# Designing a helical minibinder against Treponema denticola bL12

The chosen site on large ribosomal subunit protein bL12 from Treponema denticola posed a mixed chemical problem. One end was a greasy helical face rich in isoleucine and leucine, while the other set small hydrophobic patches among acidic side chains and exposed loop backbone. A binder had to cover the first without stranding the polar groups of the second.

Target sequence: MAALTNEQIIEAIGEKTILELSELIKAMEEKFGVTAAAPVAVVAGGAAGGGAAEEEKTEFTVTLKGLSDPGKKIGVIKEVRNVIPGLGLKEAKELVEGAPKVLKEDVSKEEAAKIKEAITAAGGEVEIA

Starting binder, 88 residues: SKSMRRRRIARMKKLIRELLPRLARVRQAVEKREERHRERLKFYKKSHSPGARKEVARIKEKLAELHDMKQIIELIKAKLERELAKLQ

The predicted pose of the binder on its target:
């Protein structure tokens, strides 16, 4: 990206109306998966976040939660090395034994699903968030 | 009219007061993501494997992006606070 100077960024933000800043904050909320909860409305509407919480995410975090079958530890270690190509055996073992551990961040929905499917088939428990 | 102007000022104050907590939650989400990336960086930096080296580079790039985002958040916060002060 062509670098904007700090002065250009300061000027751009300073020139925005409050309404434009509201839209920018909304875009940031969508990017980072933050619900636009008014403090009173969220409490009154329950903890579930309602329909506004169903924003389409484009980046997902894949977390290894543990082993569904303790006897399949070696298989899960092998799959972790497939998920992170070039990872050493010791590192993969440390990830599996140290679960819960993040395996990948900022991946597509499709890649996250493929990782979950592969790890689950090998005997691991995976959470996608 | 003076009545209409007062109502516009009151509505603007309310909007800014609603936006500041929303921006704070965005900053918290950014900081949480930063913390996770820093922990992953510590894990991978101990290794010399090609996979670990690739992860370190990727994580450093993500941390730079989050740093830039925090700077933008601070500028937005400062602008909102200045506008609120002008209306008081």
């Amino acid at each position: 990206m062509a670098a904007l100077t700090n002065e250009q960024i300061i000027e751009a933000i300073g020139e925005k109306t409050i309404l434009e800043l509201s839209e920018l904050i909304k875009a940031m909320e969508e990017k980072f998966g933050v619900t636009a909860a008014a403090p009173v409305a969220v409490v009154a509407g329950g903890a579930a976040g309602g329909g506004a919480a169903e924003e389409e995410k484009t980046e997902f975090t894949v977390t290894l939660k543990g082993l569904s079958d303790p006897g399949k530890k070696i298989g899960v270690i092998k799959e972790v090395r497939n998920v992170i190509p070039g990872l050493g055996l010791k590192e993969a073992k440390e990830l599996v034994e140290g679960a819960p551990k993040v395996l990948k961040e900022d991946v597509s929905k499709e890649e996250a699903a493929k990782i979950k499917e592969a790890i689950t088939a090998a005997g691991g428990e995976v959470e996608i968030a | 009219s003076k009545s209409m102007r007062r109502r516009r000022i009151a509505r603007m104050k309310k909007l800014i007061r609603e936006l500041l907590p929303r921006l704070a939650r965005v900053r918290q989400a950014v900081e949480k993501r930063e913390e996770r990336h820093r922990e992953r960086l510590k894990f991978y930096k101990k290794s010399h494997s090609p996979g670990a080296r690739k992860e370190v580079a990727r994580i450093k790039e993500k941390l730079a992006e989050l740093h830039d985002m925090k700077q933008i958040i601070e500028l937005i916060k400062a602008k909102l606070e200045r506008e609120l002060a002008k209306l008081q």

All structures and effects on binding described here were computed, and none was measured in an experiment.

The binder laid two helices along the site, joined by a short loop around position 48. Each design was built on the baseline, meaning the best binder up to that point, and compared with it. Swaps always refer to binder residues.

## The hydrophobic face and its edges

The first design introduced S49Q/E55S/K79E/L80I, and the predicted outcome was a decline in binding. On helix 2, K79 had donated a hydrogen bond to the backbone of target G14, which glutamate could not replace. L80 had rested on target I18 and L21, whereas isoleucine only grazed the surface. Q49 reached target L87, but S55 gave up target I84, so the losses probably outweighed the gain.

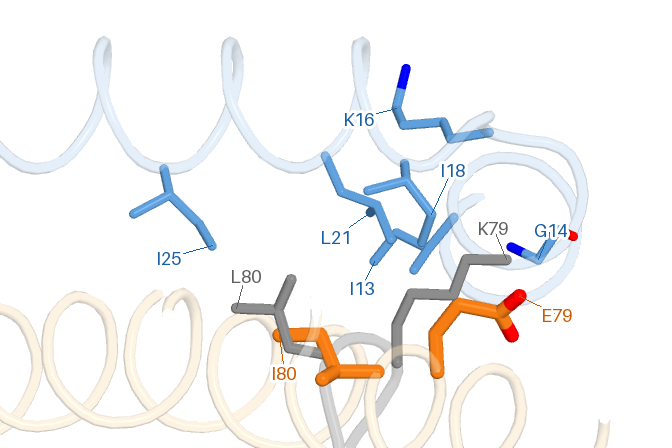
K79E/L80I near target G14, I18 and L21, with old side chains in gray, new ones in orange and target residues in blue. Throughout, dashed lines are the polar contacts of just the one model drawn; the text follows the consensus of the predictions, so the two can differ.

For the starting binder, M12A/S47T/A52H/I76K was predicted to hinder binding. I76 had sat among target I13, L21, L24, I25 and M28, and lysine retained only the leucines. A charge in such oily surroundings was a plausible cost, although A12 also let go of target I18 and T47 lost the hydrogen bond to target E91.

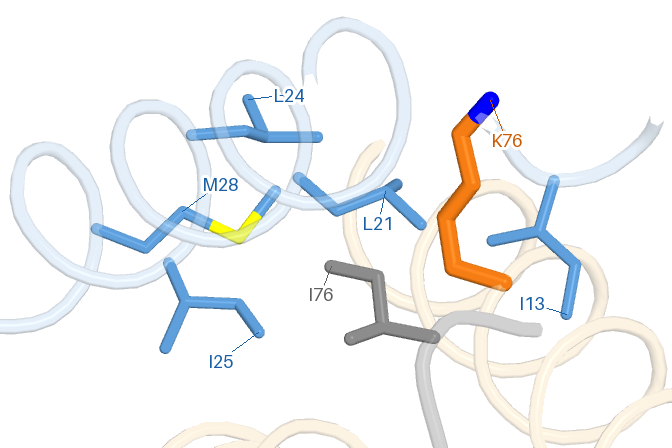
I76K among target I13, L21, L24, I25 and M28.

With F43H/G51H/R58Y/L66W, computed affinity held about level, and the baseline stayed. Near the end of helix 1, histidine kept the contacts of F43 with target E94 and L95, though not E91. H51 traded a backbone hydrogen bond to target G86 for packing on I84 and L87, Y58 hydrogen-bonded to target D106, and W66 stayed on target F32. Gains and losses may have cancelled.

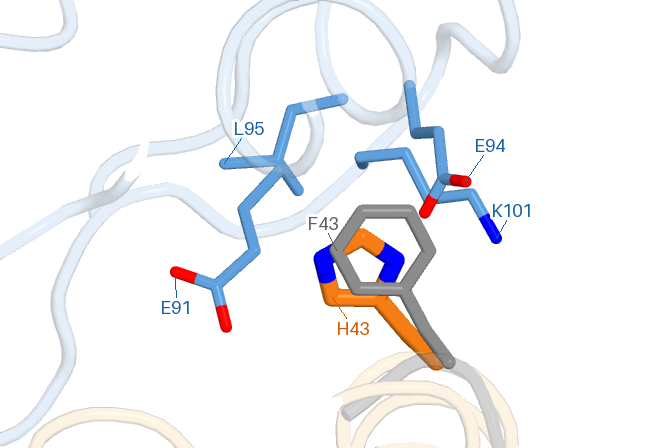
F43H beside target E91, E94 and L95.

The R22Y/L23V/K62M mutant was expected to bind far less avidly than the baseline. R22 and K62 had formed salt bridges with target E29 and D106, and L23 had covered target I25. Removing both charges while shortening the leucine could have loosened both helices, but the complex could not be modelled reliably enough to say what the new residues did.

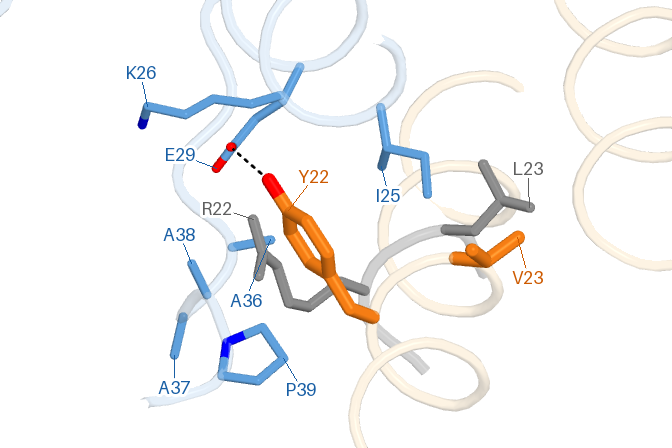
R22Y/L23V near target I25, K26 and E29.

## The acidic strands and neighboring loop

Next came I16E/R40Y/L75H, with essentially no change in predicted binding, and it was not kept. E16 still leaned on target I18, and Y40 lay against target K104 where arginine had lain against V102. H75 retained target I10 but left I9 and I13. A new salt bridge from K62 to target E59 and a hydrogen bond from D68 to target N6 may have offset the losses.

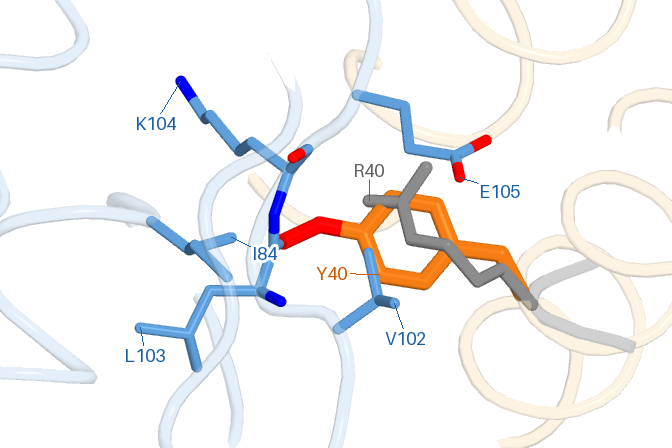
R40Y beside target V102, K104 and E105.

In the model, R33K/E55M/K60R helped binding, and this design became the baseline. K33 kept the salt bridge to target D106 while dropping the arginine's contacts with F32 and E59, and R60 made no lasting contact. M55 packed on target I84 as glutamate had. An uncharged, greasy side chain may have suited that isoleucine better, but the contacts alone did not explain the gain.

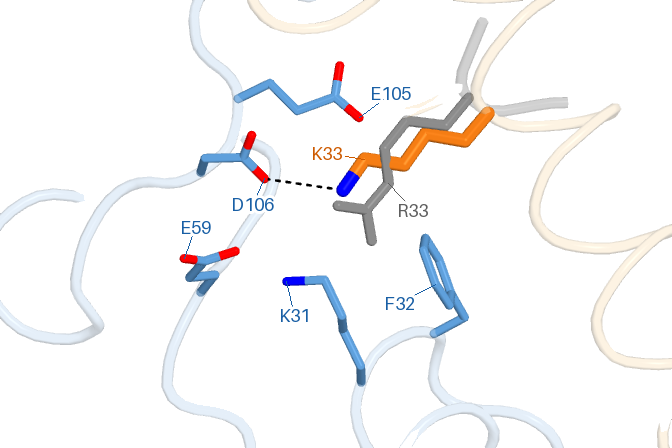
R33K near target F32, E59 and D106.

As a result of E18D/F43I/P50M/A52V, modelled affinity decreased. Isoleucine at 43 held target E91 and L95 but no longer reached E94. V52 settled on target G86, while D18 and M50 stayed clear of the interface. The neighboring turn changed its grip, with S47 exchanging target E91 for the G86 backbone and G51 losing its bond to G86. That rearrangement may have mattered as much as the missing ring.

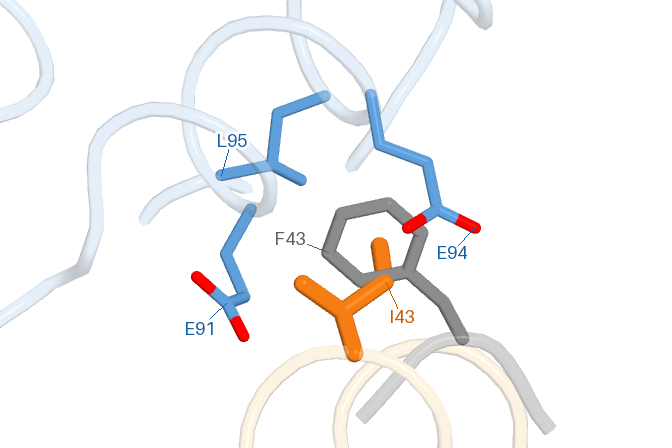
F43I against target E91, E94 and L95.

The V26I/K33R/Q71N mutant was expected to bind much as the baseline did, and did not replace it. The extra carbon at 26 added target I25 to the valine's contacts with M28 and E29. R33 exchanged the salt bridge to target D106 for packing on F32 and a hydrogen bond to the K31 backbone, and N71 stayed out of contact. Restoring arginine at no evident cost hinted that lysine had not driven the earlier gain.

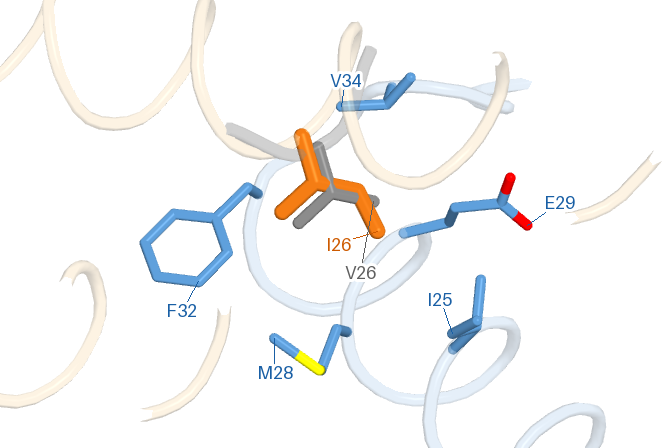
V26I beside target I25, M28 and E29.

Another design made the swaps L15V/H37Q/S47G/V56A. The predicted outcome was an improvement, and all four were carried forward. V15 largely withdrew from target I18, A56 made no steady contact, and Q37 hydrogen-bonded to target E105 where the baseline's histidine had only packed. G47 surrendered the serine's bond to target E91, but the H48 backbone and both the backbone and side chain of S49 took up that residue. Glycine's flexibility may have let the loop settle into this arrangement.

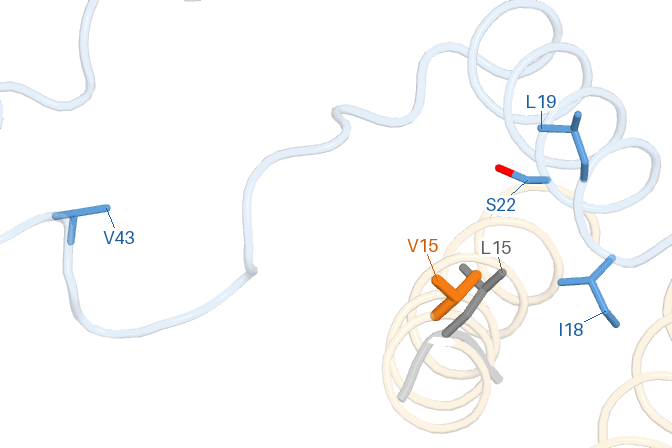
L15V near target I18, L19 and S22.

## The central helical surface and its flanks

For this new baseline, L19K/K62F/M69L/K79E was predicted to hinder binding severely. K19 kept the leucine's packing on target S22 and I25 and added a hydrogen bond to S22. On helix 2, however, F62 forfeited the salt bridge to target D106, L69 held target F32 but lost M28, and E79 lost target G14. Both lysine replacements made the binder less positive against an acidic target, a likely part of the cost.

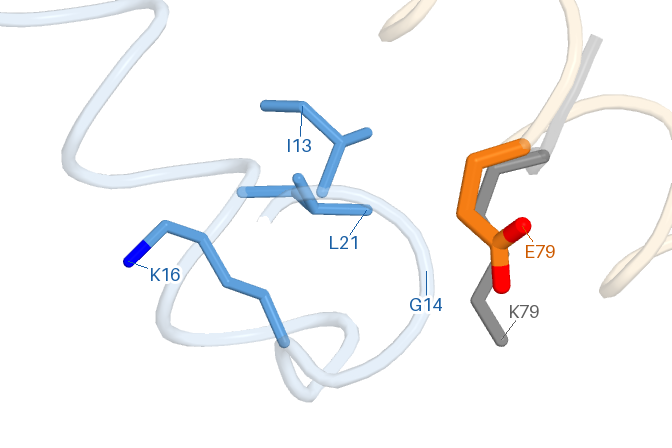
K79E beside target G14 and L21.

With I16V/L19F/V26R/K33R, computed affinity fell steeply. V16 stayed on target I18, and F19 extended to target K26. R26 gained a salt bridge with target E29 but left M28, and R33 lost target D106 and F32. Binder V30 and L66 also came off F32. The long, charged side chain at 26 may have disturbed a center that had accommodated valine and isoleucine.

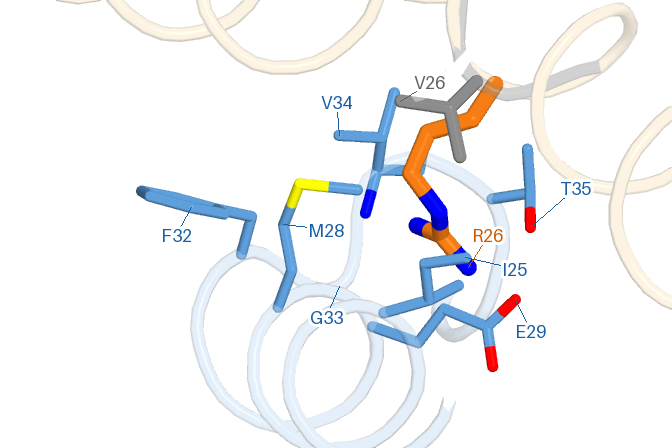
V26R near target M28, E29, F32 and V34.

The I16L/V30E/F43K/A52E mutant was expected to bind far more weakly than the baseline. L16 preserved the contact with target I18, while E30 put a carboxylate against target F32, where valine had been a natural match. K43 abandoned target E91, E94 and L95, and loop residues H48 and S49 lost hydrogen bonds to the target. A new salt bridge from E52 to target K101 apparently could not compensate.

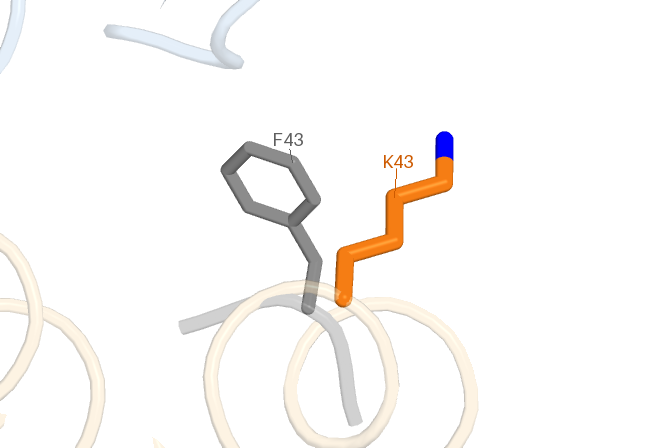
F43K, with the old binder overlaid on the new pose and no target residue near enough to draw.

The following design carried V26I/K33V/A52R/I76F, and predicted binding declined sharply. F76 touched the same target residues as isoleucine, and I26 again added target I25. V33 lost the salt bridge to target D106. R52 formed one with target E91, but H48 lost its bond to that glutamate and S49 left target L87 and G88. Arginine may have displaced the loop, although a strained fit of the ring at 76 could not be excluded.

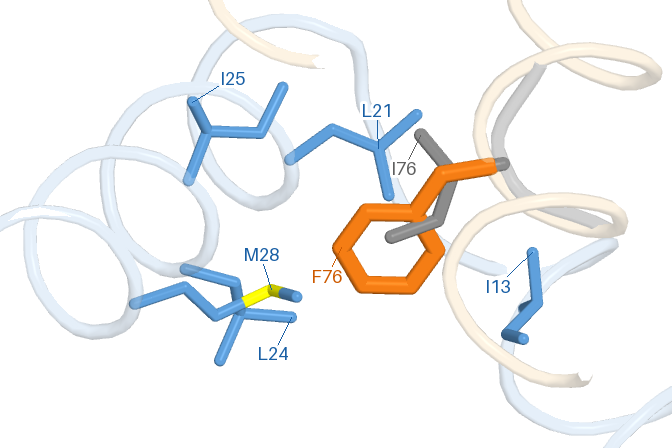
I76F among target I13, L21, L24, I25 and M28.

In the model, L19F/R22Q/R36Y/E83D hindered binding greatly. F19 added target I18 to its contacts, while the shorter D83 fell away from it. Q22 and Y36 gave up the salt bridges to target E29 and E105, with tyrosine lying on V102 instead. The extra aromatic packing seemed a poor exchange for those charge pairs, particularly as I76 also lost target M28.

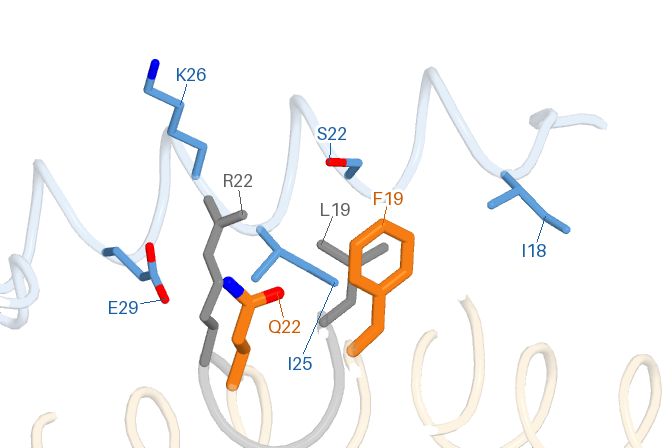
L19F/R22Q along target I18, S22, I25 and E29.

## The hydrophobic patches at either end

As a result of Y44W/E61R/L75A/Q88N, predicted affinity increased, and this design became the baseline. Y44 had only brushed target I84, L87 and L95, whereas the larger indole packed against them. At the other end, A75 kept target I10 and I13 and released I9, while binder I72 picked up I9 and I13 and D68 bonded to target N6. Alanine may have let helix 2 sit closer. R61 and N88 made no lasting contact, and no swap was tested alone.

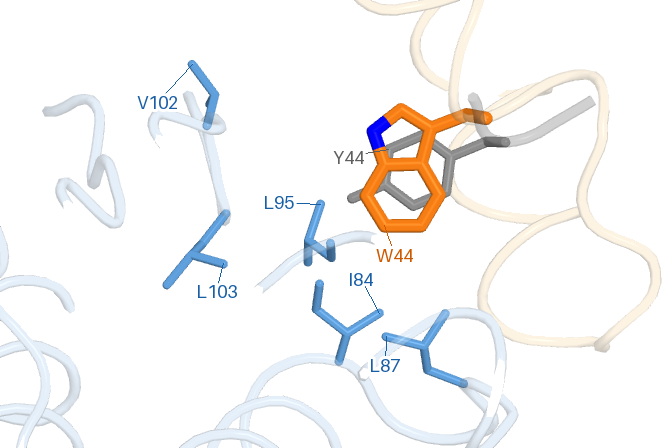
Y44W against target I84, L87 and L95.

The L23F/W44V/A75V/I76L mutant was expected to bind much less avidly than that baseline. Valine at 44 lost the tryptophan's entire patch, and leucine at 76, despite matching isoleucine in size, lost target L21 and I25. V75 kept the alanine's contacts, and F23 added target M28. Every new residue was hydrophobic, so reach and shape were the likely problems.

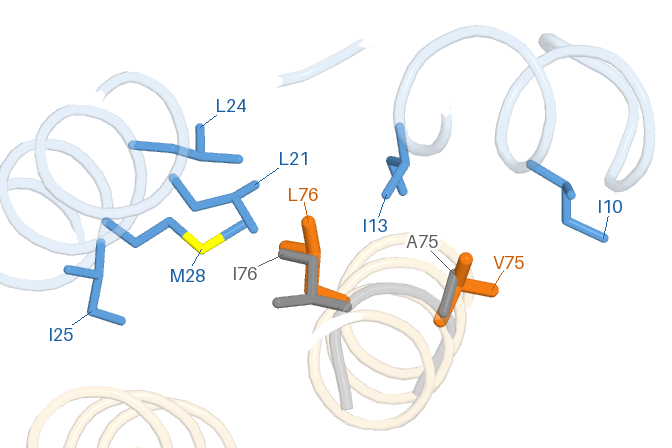
I76L/A75V near target I10, I13, L21, I25 and M28.

With Q37M/F43H/I72M/K79Y, the computed outcome was a large decline. M37 could not keep the hydrogen bond to target E105, and Y79 packed on target I13, G14 and L21 without the lysine's backbone bond. M72 left target I9 and I13 for M28. H43 only skimmed target L95, unlike in its earlier appearance, suggesting that its fit depended on its neighbors.

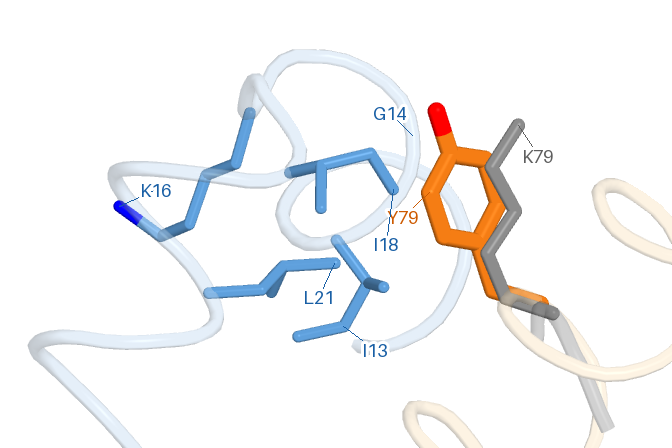
K79Y beside target I13, G14 and L21.

## What the site asked of a binder

The best design overall came from the Y44W/E61R/L75A/Q88N step and also carried R33K/E55M/K60R and L15V/H37Q/S47G/V56A. It was predicted to bind far better than the starting binder, with a confidently modelled interface.

Final sequence: SKSMRRRRIARMKKVIRELLPRLARVRQAVEKKEERQRERLKFWKKGHSPGARKMAARIRRKLAELHDMKQIIEAIKAKLERELAKLN

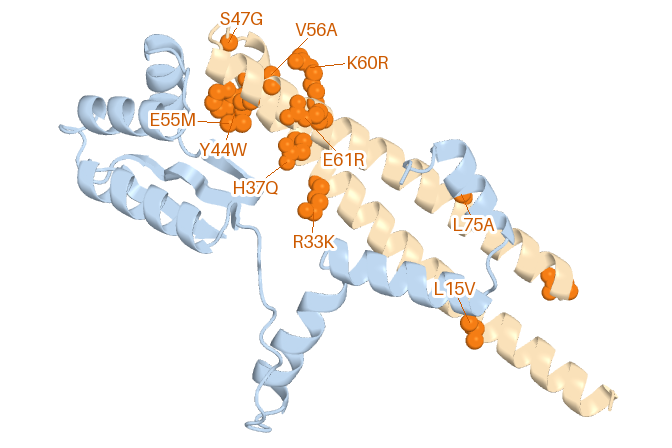
The final complex, with the target in pale blue, the binder in pale orange and side chains that differ from the start as orange spheres.

Because swaps always came in groups, the preferences at single positions remained inferences. On the target's greasy face, the predictions favored aliphatic binder residues: I76 among L21, I25 and M28, I72 and a small A75 against the I9 to I13 stretch, L19 and L23 on I25, and V26, V30 and M69 around M28 and F32. At the other end they favored aromatic F43 and W44 over the patch around target L95, with M55 on target I84.

Around this packing, the predictions favored basic R22 for target E29, R36 and R40 for target E105, and K62 for target D106. They also favored hydrogen-bond donors, with Q37 facing target E105, K79 facing the target G14 backbone, and a loop of G47, H48 and S49 engaging target G86, G88 and E91.

Every design that replaced R22, K62, I76 or K79 was predicted to bind worse, as was every design with a larger residue at 52 or a replacement for L19. The predictions also argued against charges at 26, 30 or 43, a small residue at 44, and new salt bridges gained at the expense of existing packing or the loop's hydrogen bonds.